An antibody Fv against elongation factor 1-beta

The starting design was an antibody Fv whose heavy chain (HC) and light chain (LC) sat against the strands and adjoining loops of its target, elongation factor 1-beta.

Target sequence: MGEVAVQYKIMPDPDIEVNVDDLMNLLQNLDESLGKVHNVEKKPLAFGLMFIELHAVIEDAEGLIDKFEAEMSSIEGVGEIEVLGMGRLL

Starting design: VH: QVQLVQSGAEVKKPGASVKVSCKASGYTFTVYEMNWMRQAPGQGLEWMGWIIIVFGKATYADKFQGRVTFTLDTSISTAYMELSRLRSDDTAVYYCARASPLPGYTVFTFDIWGQGTLVTVSS VL: DVVMTQSPLSLPVTLGQPASISCRSSQSLLYSNGKNYLHWYLQKPGQSPQLLIYLVSNRFSGVPDRFSGSGSGTDFTLKISRVEAEDVGVYYCMQNLQVPDTFGQGTKLEIK

This is the structural model for those sequences.
Amino acid sequence: MGEVAVQYKIMPDPDIEVNVDDLMNLLQNLDESLGKVHNVEKKPLAFGLMFIELHAVIEDAEGLIDKFEAEMSSIEGVGEIEVLGMGRLL
Amino acid sequence: QVQLVQSGAEVKKPGASVKVSCKASGYTFTVYEMNWMRQAPGQGLEWMGWIIIVFGKATYADKFQGRVTFTLDTSISTAYMELSRLRSDDTAVYYCARASPLPGYTVFTFDIWGQGTLVTVSS
Amino acid sequence: DVVMTQSPLSLPVTLGQPASISCRSSQSLLYSNGKNYLHWYLQKPGQSPQLLIYLVSNRFSGVPDRFSGSGSGTDFTLKISRVEAEDVGVYYCMQNLQVPDTFGQGTKLEIK
């Protein structure tokens, strides 16, 4: 009933010098009222660049996924957010 | 163009297994869930379960639990449904369908369907 | 399981006339977000099902505006304002609020 699992790819903002580990900590500690962050991992992209993979569980309600994504992008240093995949949980 | 292409029709004996493939093209295979339905001759649609492709997590309708397995080969954008211990009332057309969220919602509706695979189980 | 009951199961219609199909669920399909998780599919002869209407009343991309949906809770209706030859097929309602997803028995629309 009512939950969706989402896997995100999160790019650091290329215009801001930011510590990826600091971004991961901020993402892990997001307000759980919009969605629960289950897992945050940094991954190599190319040439020393890193990106973040984030596993979230979000209630299936109108606008909650959009609000959760907006909260993530409001963090200074978070750039592009891409959905890698999603699906319903029981 | 977005499409799902299924493997060809199969004829099986009772007690055998069947594995139906569903190849996706025109979109990123892992973004959406894959659902499986079947339709017995002259009858309605029956949902069998789904798999969340990015996580490889399958959920089966209770009726099929223990007989059905959903698997994936992401390197070729293909989902599989295997049904074991076949009996004559498993004769049906089997469909895969992509379920995608609609704009502004997390509603997962079956927006793209495969062409169907007829599985006939007869002695 | 949520049982979906359609009526009629057979619907002969004269070209250009309206058609109406009823779907009733054994449990409310209304979720706490204010939406009813009820959808309509059409299976044309020899084809796979195709999505027509989602969340009761929203037409899927490419679906003509002669199709409309209404209802709430346990009672839902699909209407076709003017039936055309291409509308022939079997119409299914489906709920996906509760696992397992369940379909109605289907309503076969035919031109008489």

All structures and effects on binding described here were computed, and none was measured in a laboratory. Numbering is sequential along each chain; binder residues carry HC or LC, and unprefixed residues belong to the target.

The target's Arg88 was surrounded by salt bridges from HC Glu33 and LC Asp101, a hydrogen bond from HC Asn35, and the rings of HC Trp50 and HC Phe108. CDR-H2 lay across the strands, while CDR-H3 and CDR-L1 met the loop from Asp60 to Glu62. Each mutant was made from the running best, initially this design, and compared with it.

The first mutant had asparagine in place of LC Lys35, a CDR-L1 residue that formed a salt bridge with Glu62. Predicted affinity was about the same, and the edit was not kept. Asparagine made no lasting contact, suggesting that the bridge contributed little.

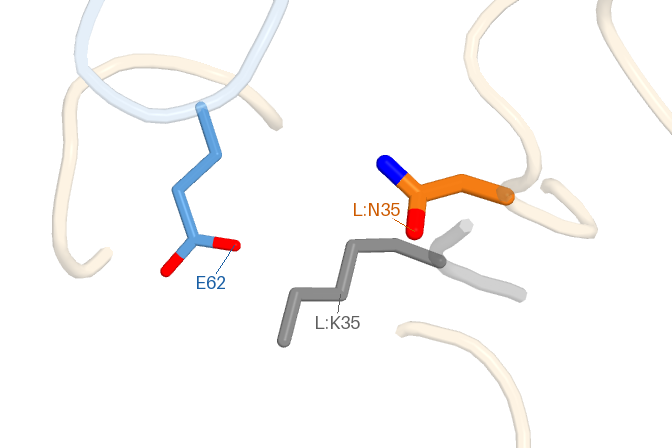
Asparagine (orange) in place of LC Lys35 (gray), with the target's Glu62 (blue). In every panel, a dashed line is a polar contact in that particular model; the text goes by what most predictions agree on, which may be fewer bonds.

The second mutant combined isoleucine in place of HC Thr30, which grazed Leu84 and Gly85, with histidine in place of HC Gly104, which grazed Glu62, Gly63 and Asp66. It was predicted to bind about as tightly, and neither edit was retained. Isoleucine stayed peripheral, while histidine lay against Asp66 and hydrogen-bonded to it. HC Phe108 lost contact with Met86, so gains and losses may have cancelled.

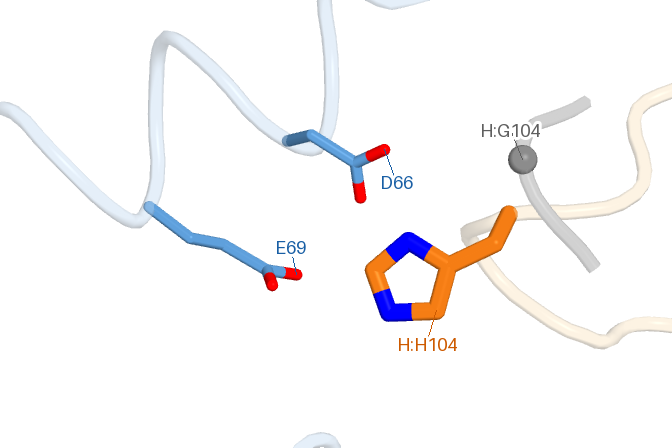
Histidine in place of HC Gly104, with Asp66 and Glu69.

Next came methionine in place of HC Val31, whose backbone in CDR-H1 hydrogen-bonded to that of Met86. Predicted affinity hardly moved, so valine stayed. Methionine preserved the bond and reached Val83 and Leu84, but this extra hydrophobic contact apparently added little.

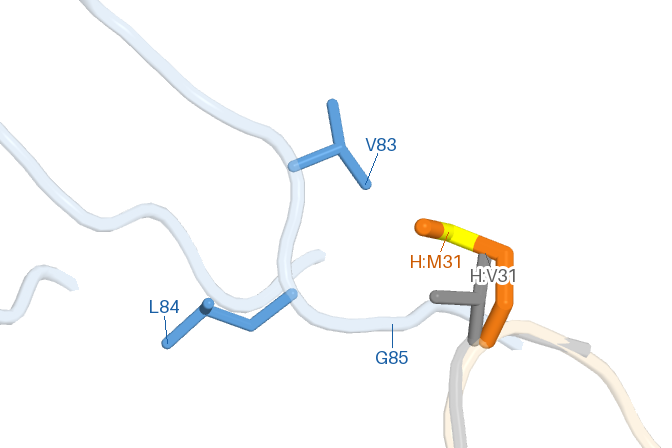
Methionine in place of HC Val31, with Val83, Leu84 and Gly85.

The fourth mutant put isoleucine in place of LC Asn33, which rested on Ala61. With predicted binding essentially unchanged, it was set aside. Isoleucine leaned on Glu62 instead, seemingly an even exchange.

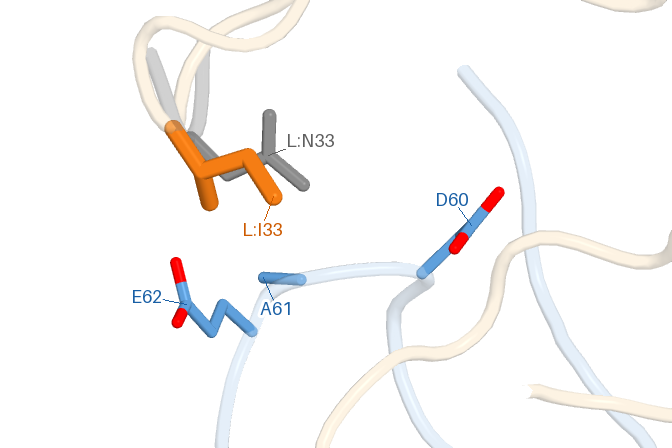
Isoleucine in place of LC Asn33, with Asp60, Ala61 and Glu62.

The fifth mutant carried isoleucine in place of HC Glu33, serine in place of HC Thr106 and proline in place of LC Asn33. The glutamate had held Arg88 by side chain and backbone, and the asparagine had touched Ala61. The threonine had met Val4 and Ile65 and hydrogen-bonded to Asp60. Predicted affinity was far lower, and the mutant was dropped. It could not be placed reliably on the target, so its contacts were unknown. Losing the charge beside Arg88 was a plausible cause, though no edit was isolated.

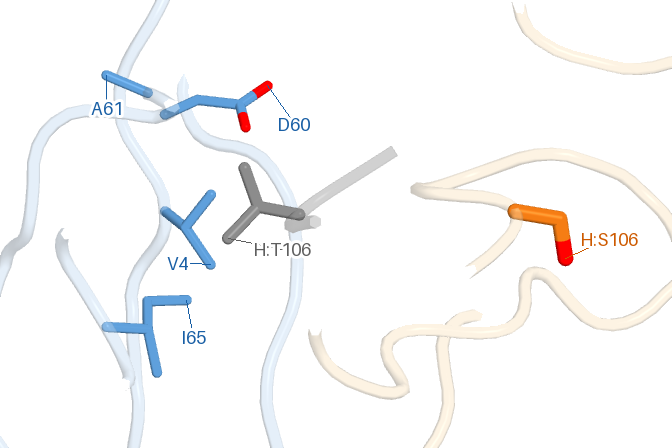
Serine in place of HC Thr106, overlaid on the earlier design's pose, with Val4, Asp60, Ala61 and Ile65.

The sixth mutant had tyrosine in place of HC Trp50, which lay against Arg88 and bonded to its backbone, and lysine in place of HC Gly104, on the fringe near Asp66. It was predicted to bind more tightly and became the running best. Tyrosine maintained the Arg88 interactions and also touched Leu90, whereas lysine found no stable partner. The smaller ring may have suited the target's tail, or the positive charge its acidic neighborhood; the effects could not be separated.

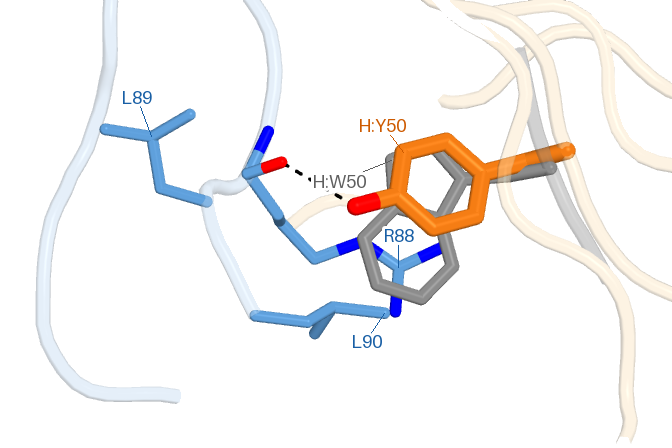
Tyrosine in place of HC Trp50, with Arg88, Leu89 and Leu90.

The seventh mutant brought lysine in place of HC Thr30, aspartate in place of HC Tyr32 and arginine in place of HC Pro101. The threonine had skimmed Leu84 and Gly85, the tyrosine had brushed Met86, and the proline had rested on Met86. This combination was predicted to bind more weakly and was discarded. Arginine touched Ile65 as well as Met86 and the other replacements remained marginal, so the contacts did not explain the decline.

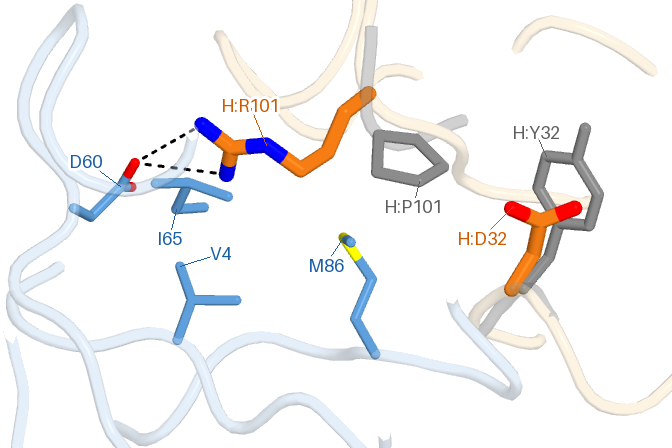
Arginine in place of HC Pro101 and aspartate in place of HC Tyr32, with Val4, Asp60, Ile65 and Met86.

The eighth mutant also had arginine in place of HC Pro101, beside Met86. With it came lysine in place of HC Val31, the backbone partner of Met86, and glycine in place of HC Val107, which scarcely reached Met1. Predicted affinity was higher, and all three edits were carried forward. Lysine preserved the backbone bond, arginine formed a salt bridge with Asp60, and the glycine backbone hydrogen-bonded to Asp60. Glycine may have let CDR-H3 settle around that acid, since the same arginine had made no such bridge in the preceding mutant.

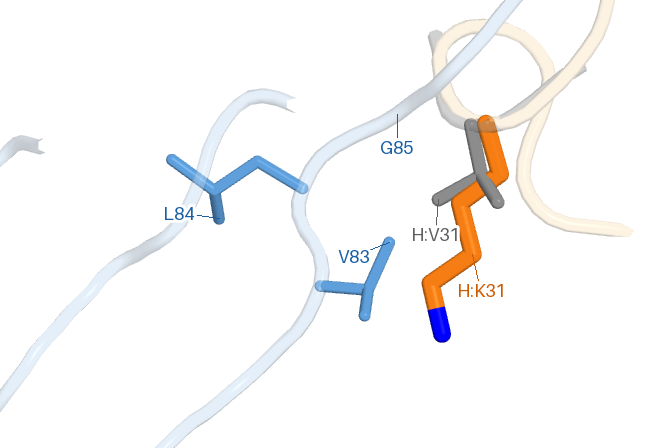
Lysine in place of HC Val31, with Val83, Leu84 and Gly85.

The ninth mutant put alanine in place of HC Tyr105, a CDR-H3 residue that by then had no persistent target contact. It was predicted to bind more tightly and took over as the running best. Alanine made no steady contact either, but HC Arg101 reached Ile65 and LC Lys35 regained its bridge with Glu62. Removing an idle ring probably helped its neighbors fit.

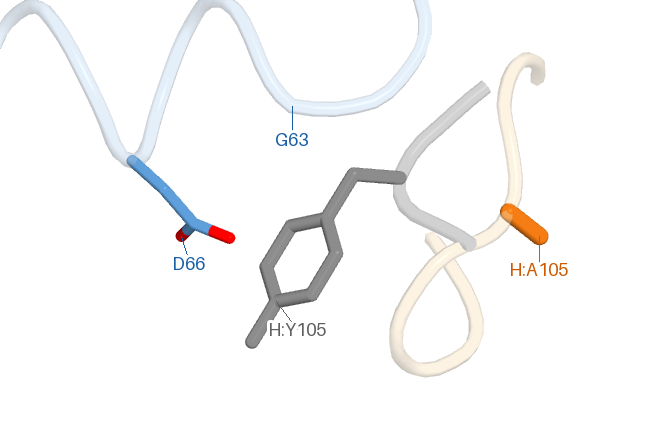
Alanine in place of HC Tyr105, with Gly63 and Asp66.

Then came serine in place of HC Ile52, which covered Gly87 from CDR-H2. Predicted affinity was much lower, so isoleucine stayed. Serine did not engage the target, and HC Val54 lost touch with Leu84. Glycine leaves a strand's backbone exposed, and a small polar side chain was probably a poor cover for it.

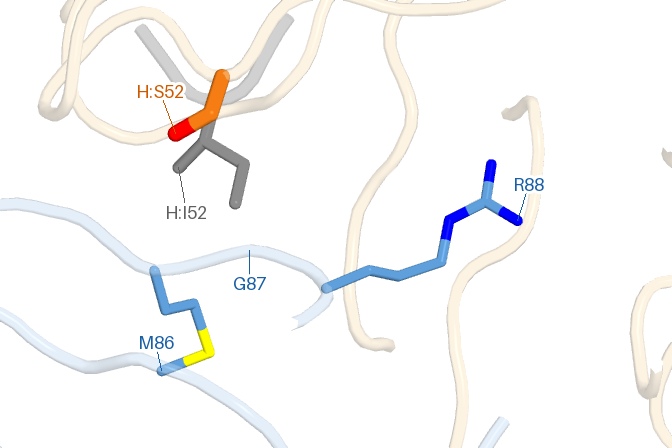
Serine in place of HC Ile52, with Met86, Gly87 and Arg88.

The eleventh mutant paired asparagine in place of HC Ile52, over Gly87, with leucine in place of LC Asn96, which lightly touched Met1 and Arg88. It was predicted to bind far more weakly and was rejected. The new asparagine hydrogen-bonded to the backbone of Gly87 and Arg88, but HC Tyr50 lost its Arg88 bond and its Leu90 contact. Leucine only grazed Arg88. Although it may have contributed, the serine result suggested that polar bonds could not replace hydrophobic cover here.

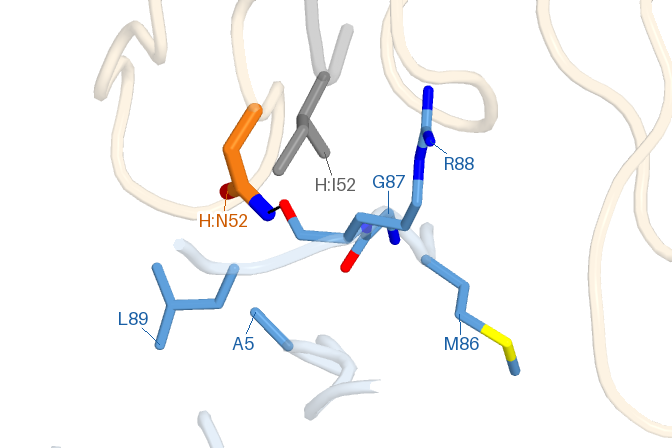
Asparagine in place of HC Ile52, with Ala5 and Met86 through Leu89.

The twelfth mutant had lysine in place of LC Asn58, a CDR-L2 residue with no regular target partner. Predicted affinity was similar, and the running best stood. Lysine also made no lasting contact, presumably lying too far away to matter.

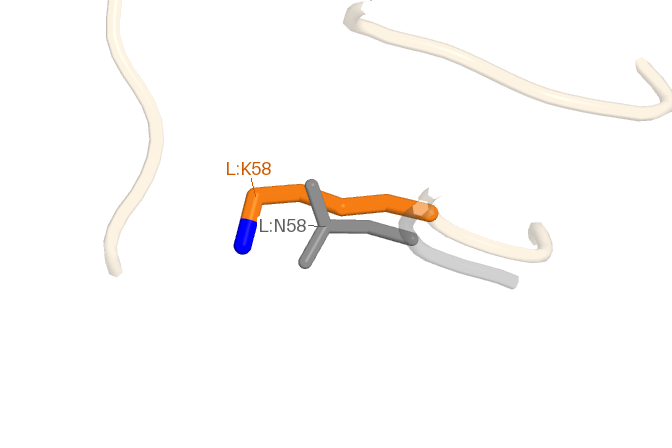
Lysine in place of LC Asn58, with no target residue near enough to draw.

The thirteenth mutant altered partners of Arg88, with glutamine in place of HC Glu33 and tyrosine in place of HC Asn35. It also had phenylalanine in place of HC Val54, which sat against Gln7, Leu84 and Gly85. Its predicted affinity was lower, and the edits were not kept. The new residues reproduced the old packing and hydrogen bonds, but neutral glutamine could not form the salt bridge. That loss may have mattered, as may the loss of hydrogen bonds from LC Asn33 and LC Tyr37 to Asp60.

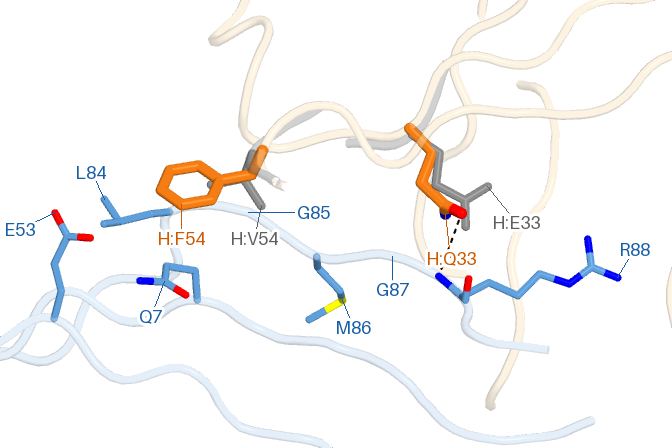
Phenylalanine in place of HC Val54 and glutamine in place of HC Glu33, with Gln7, Glu53 and Leu84 through Arg88.

The fourteenth mutant put asparagine in place of HC Phe110, which only just reached Arg88. It was predicted to bind about equally well and was not adopted. Asparagine had no steady partner, consistent with a minor interface role for this position.

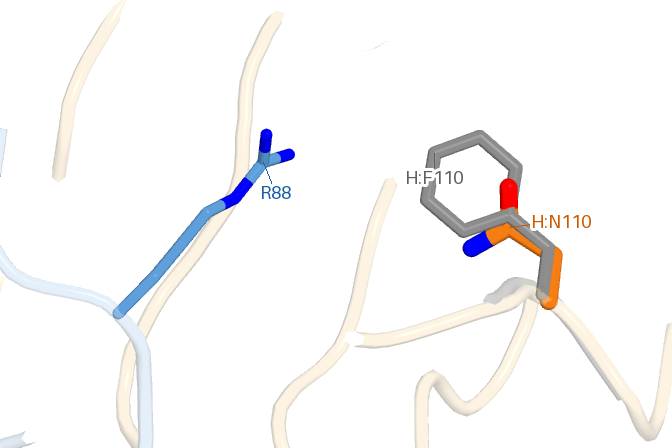
Asparagine in place of HC Phe110, with Arg88.

The fifteenth mutant had histidine in place of HC Thr106, which now lay along Asp60, Ala61 and Glu62, and asparagine in place of HC Gly107, whose backbone bonded to Asp60. Predicted affinity was far lower, leaving the running best unchanged. Histidine lost hold of the loop, asparagine merely brushed Met1 and Asp60, and LC Tyr37 lost its bond to Asp60. The larger side chains probably did not fit this close approach, though either could have been responsible.

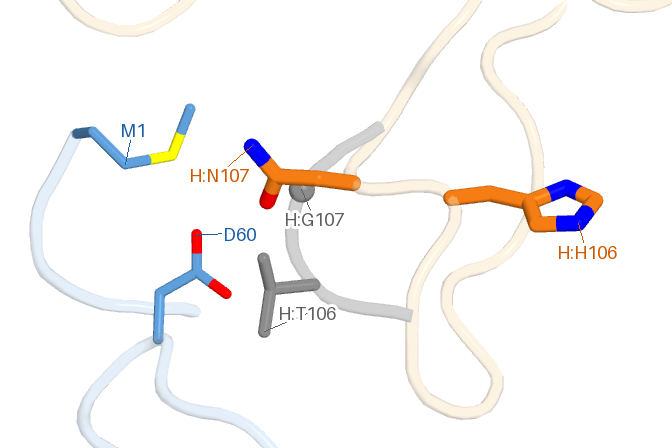
Histidine in place of HC Thr106 and asparagine in place of HC Gly107, with Met1 and Asp60 and the old binder overlaid on the new pose.

The best design overall was the ninth mutant, carrying HC Lys31, HC Tyr50, HC Arg101, HC Lys104, HC Ala105 and HC Gly107 with an unchanged LC. It was predicted to bind far more tightly than the start, and its interface was modelled with confidence.

Final design: VH: QVQLVQSGAEVKKPGASVKVSCKASGYTFTKYEMNWMRQAPGQGLEWMGYIIIVFGKATYADKFQGRVTFTLDTSISTAYMELSRLRSDDTAVYYCARASRLPKATGFTFDIWGQGTLVTVSS VL: DVVMTQSPLSLPVTLGQPASISCRSSQSLLYSNGKNYLHWYLQKPGQSPQLLIYLVSNRFSGVPDRFSGSGSGTDFTLKISRVEAEDVGVYYCMQNLQVPDTFGQGTKLEIK

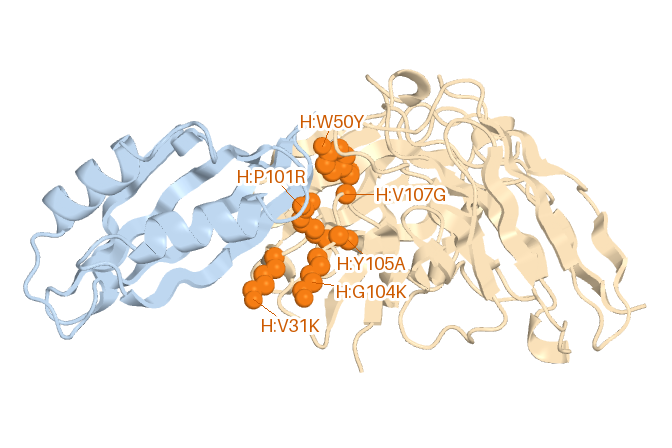
The final complex, with the target pale blue, the binder pale orange and side chains that differ from the start as orange spheres.

Taken together, the predictions favored a binder that held both Arg88 and Asp60. Around Arg88, that meant acids at HC 33 and LC 101, a hydrogen-bonding side chain at HC 35, and aromatic rings at HC 50 and HC 108. Along the strands, it meant hydrophobic isoleucine at HC 52 over Gly87 and a backbone bond from HC 31, where several side chains were tolerated. Near Asp60, the favored combination was arginine at HC 101 with compact residues at HC 105 to 107: alanine, threonine and glycine. Extra contacts at the rim brought little predicted benefit. The changes to avoid, several of them inferred from combined edits, were a polar residue at HC 52, loss of charge at HC 33, and added bulk at HC 106 and HC 107.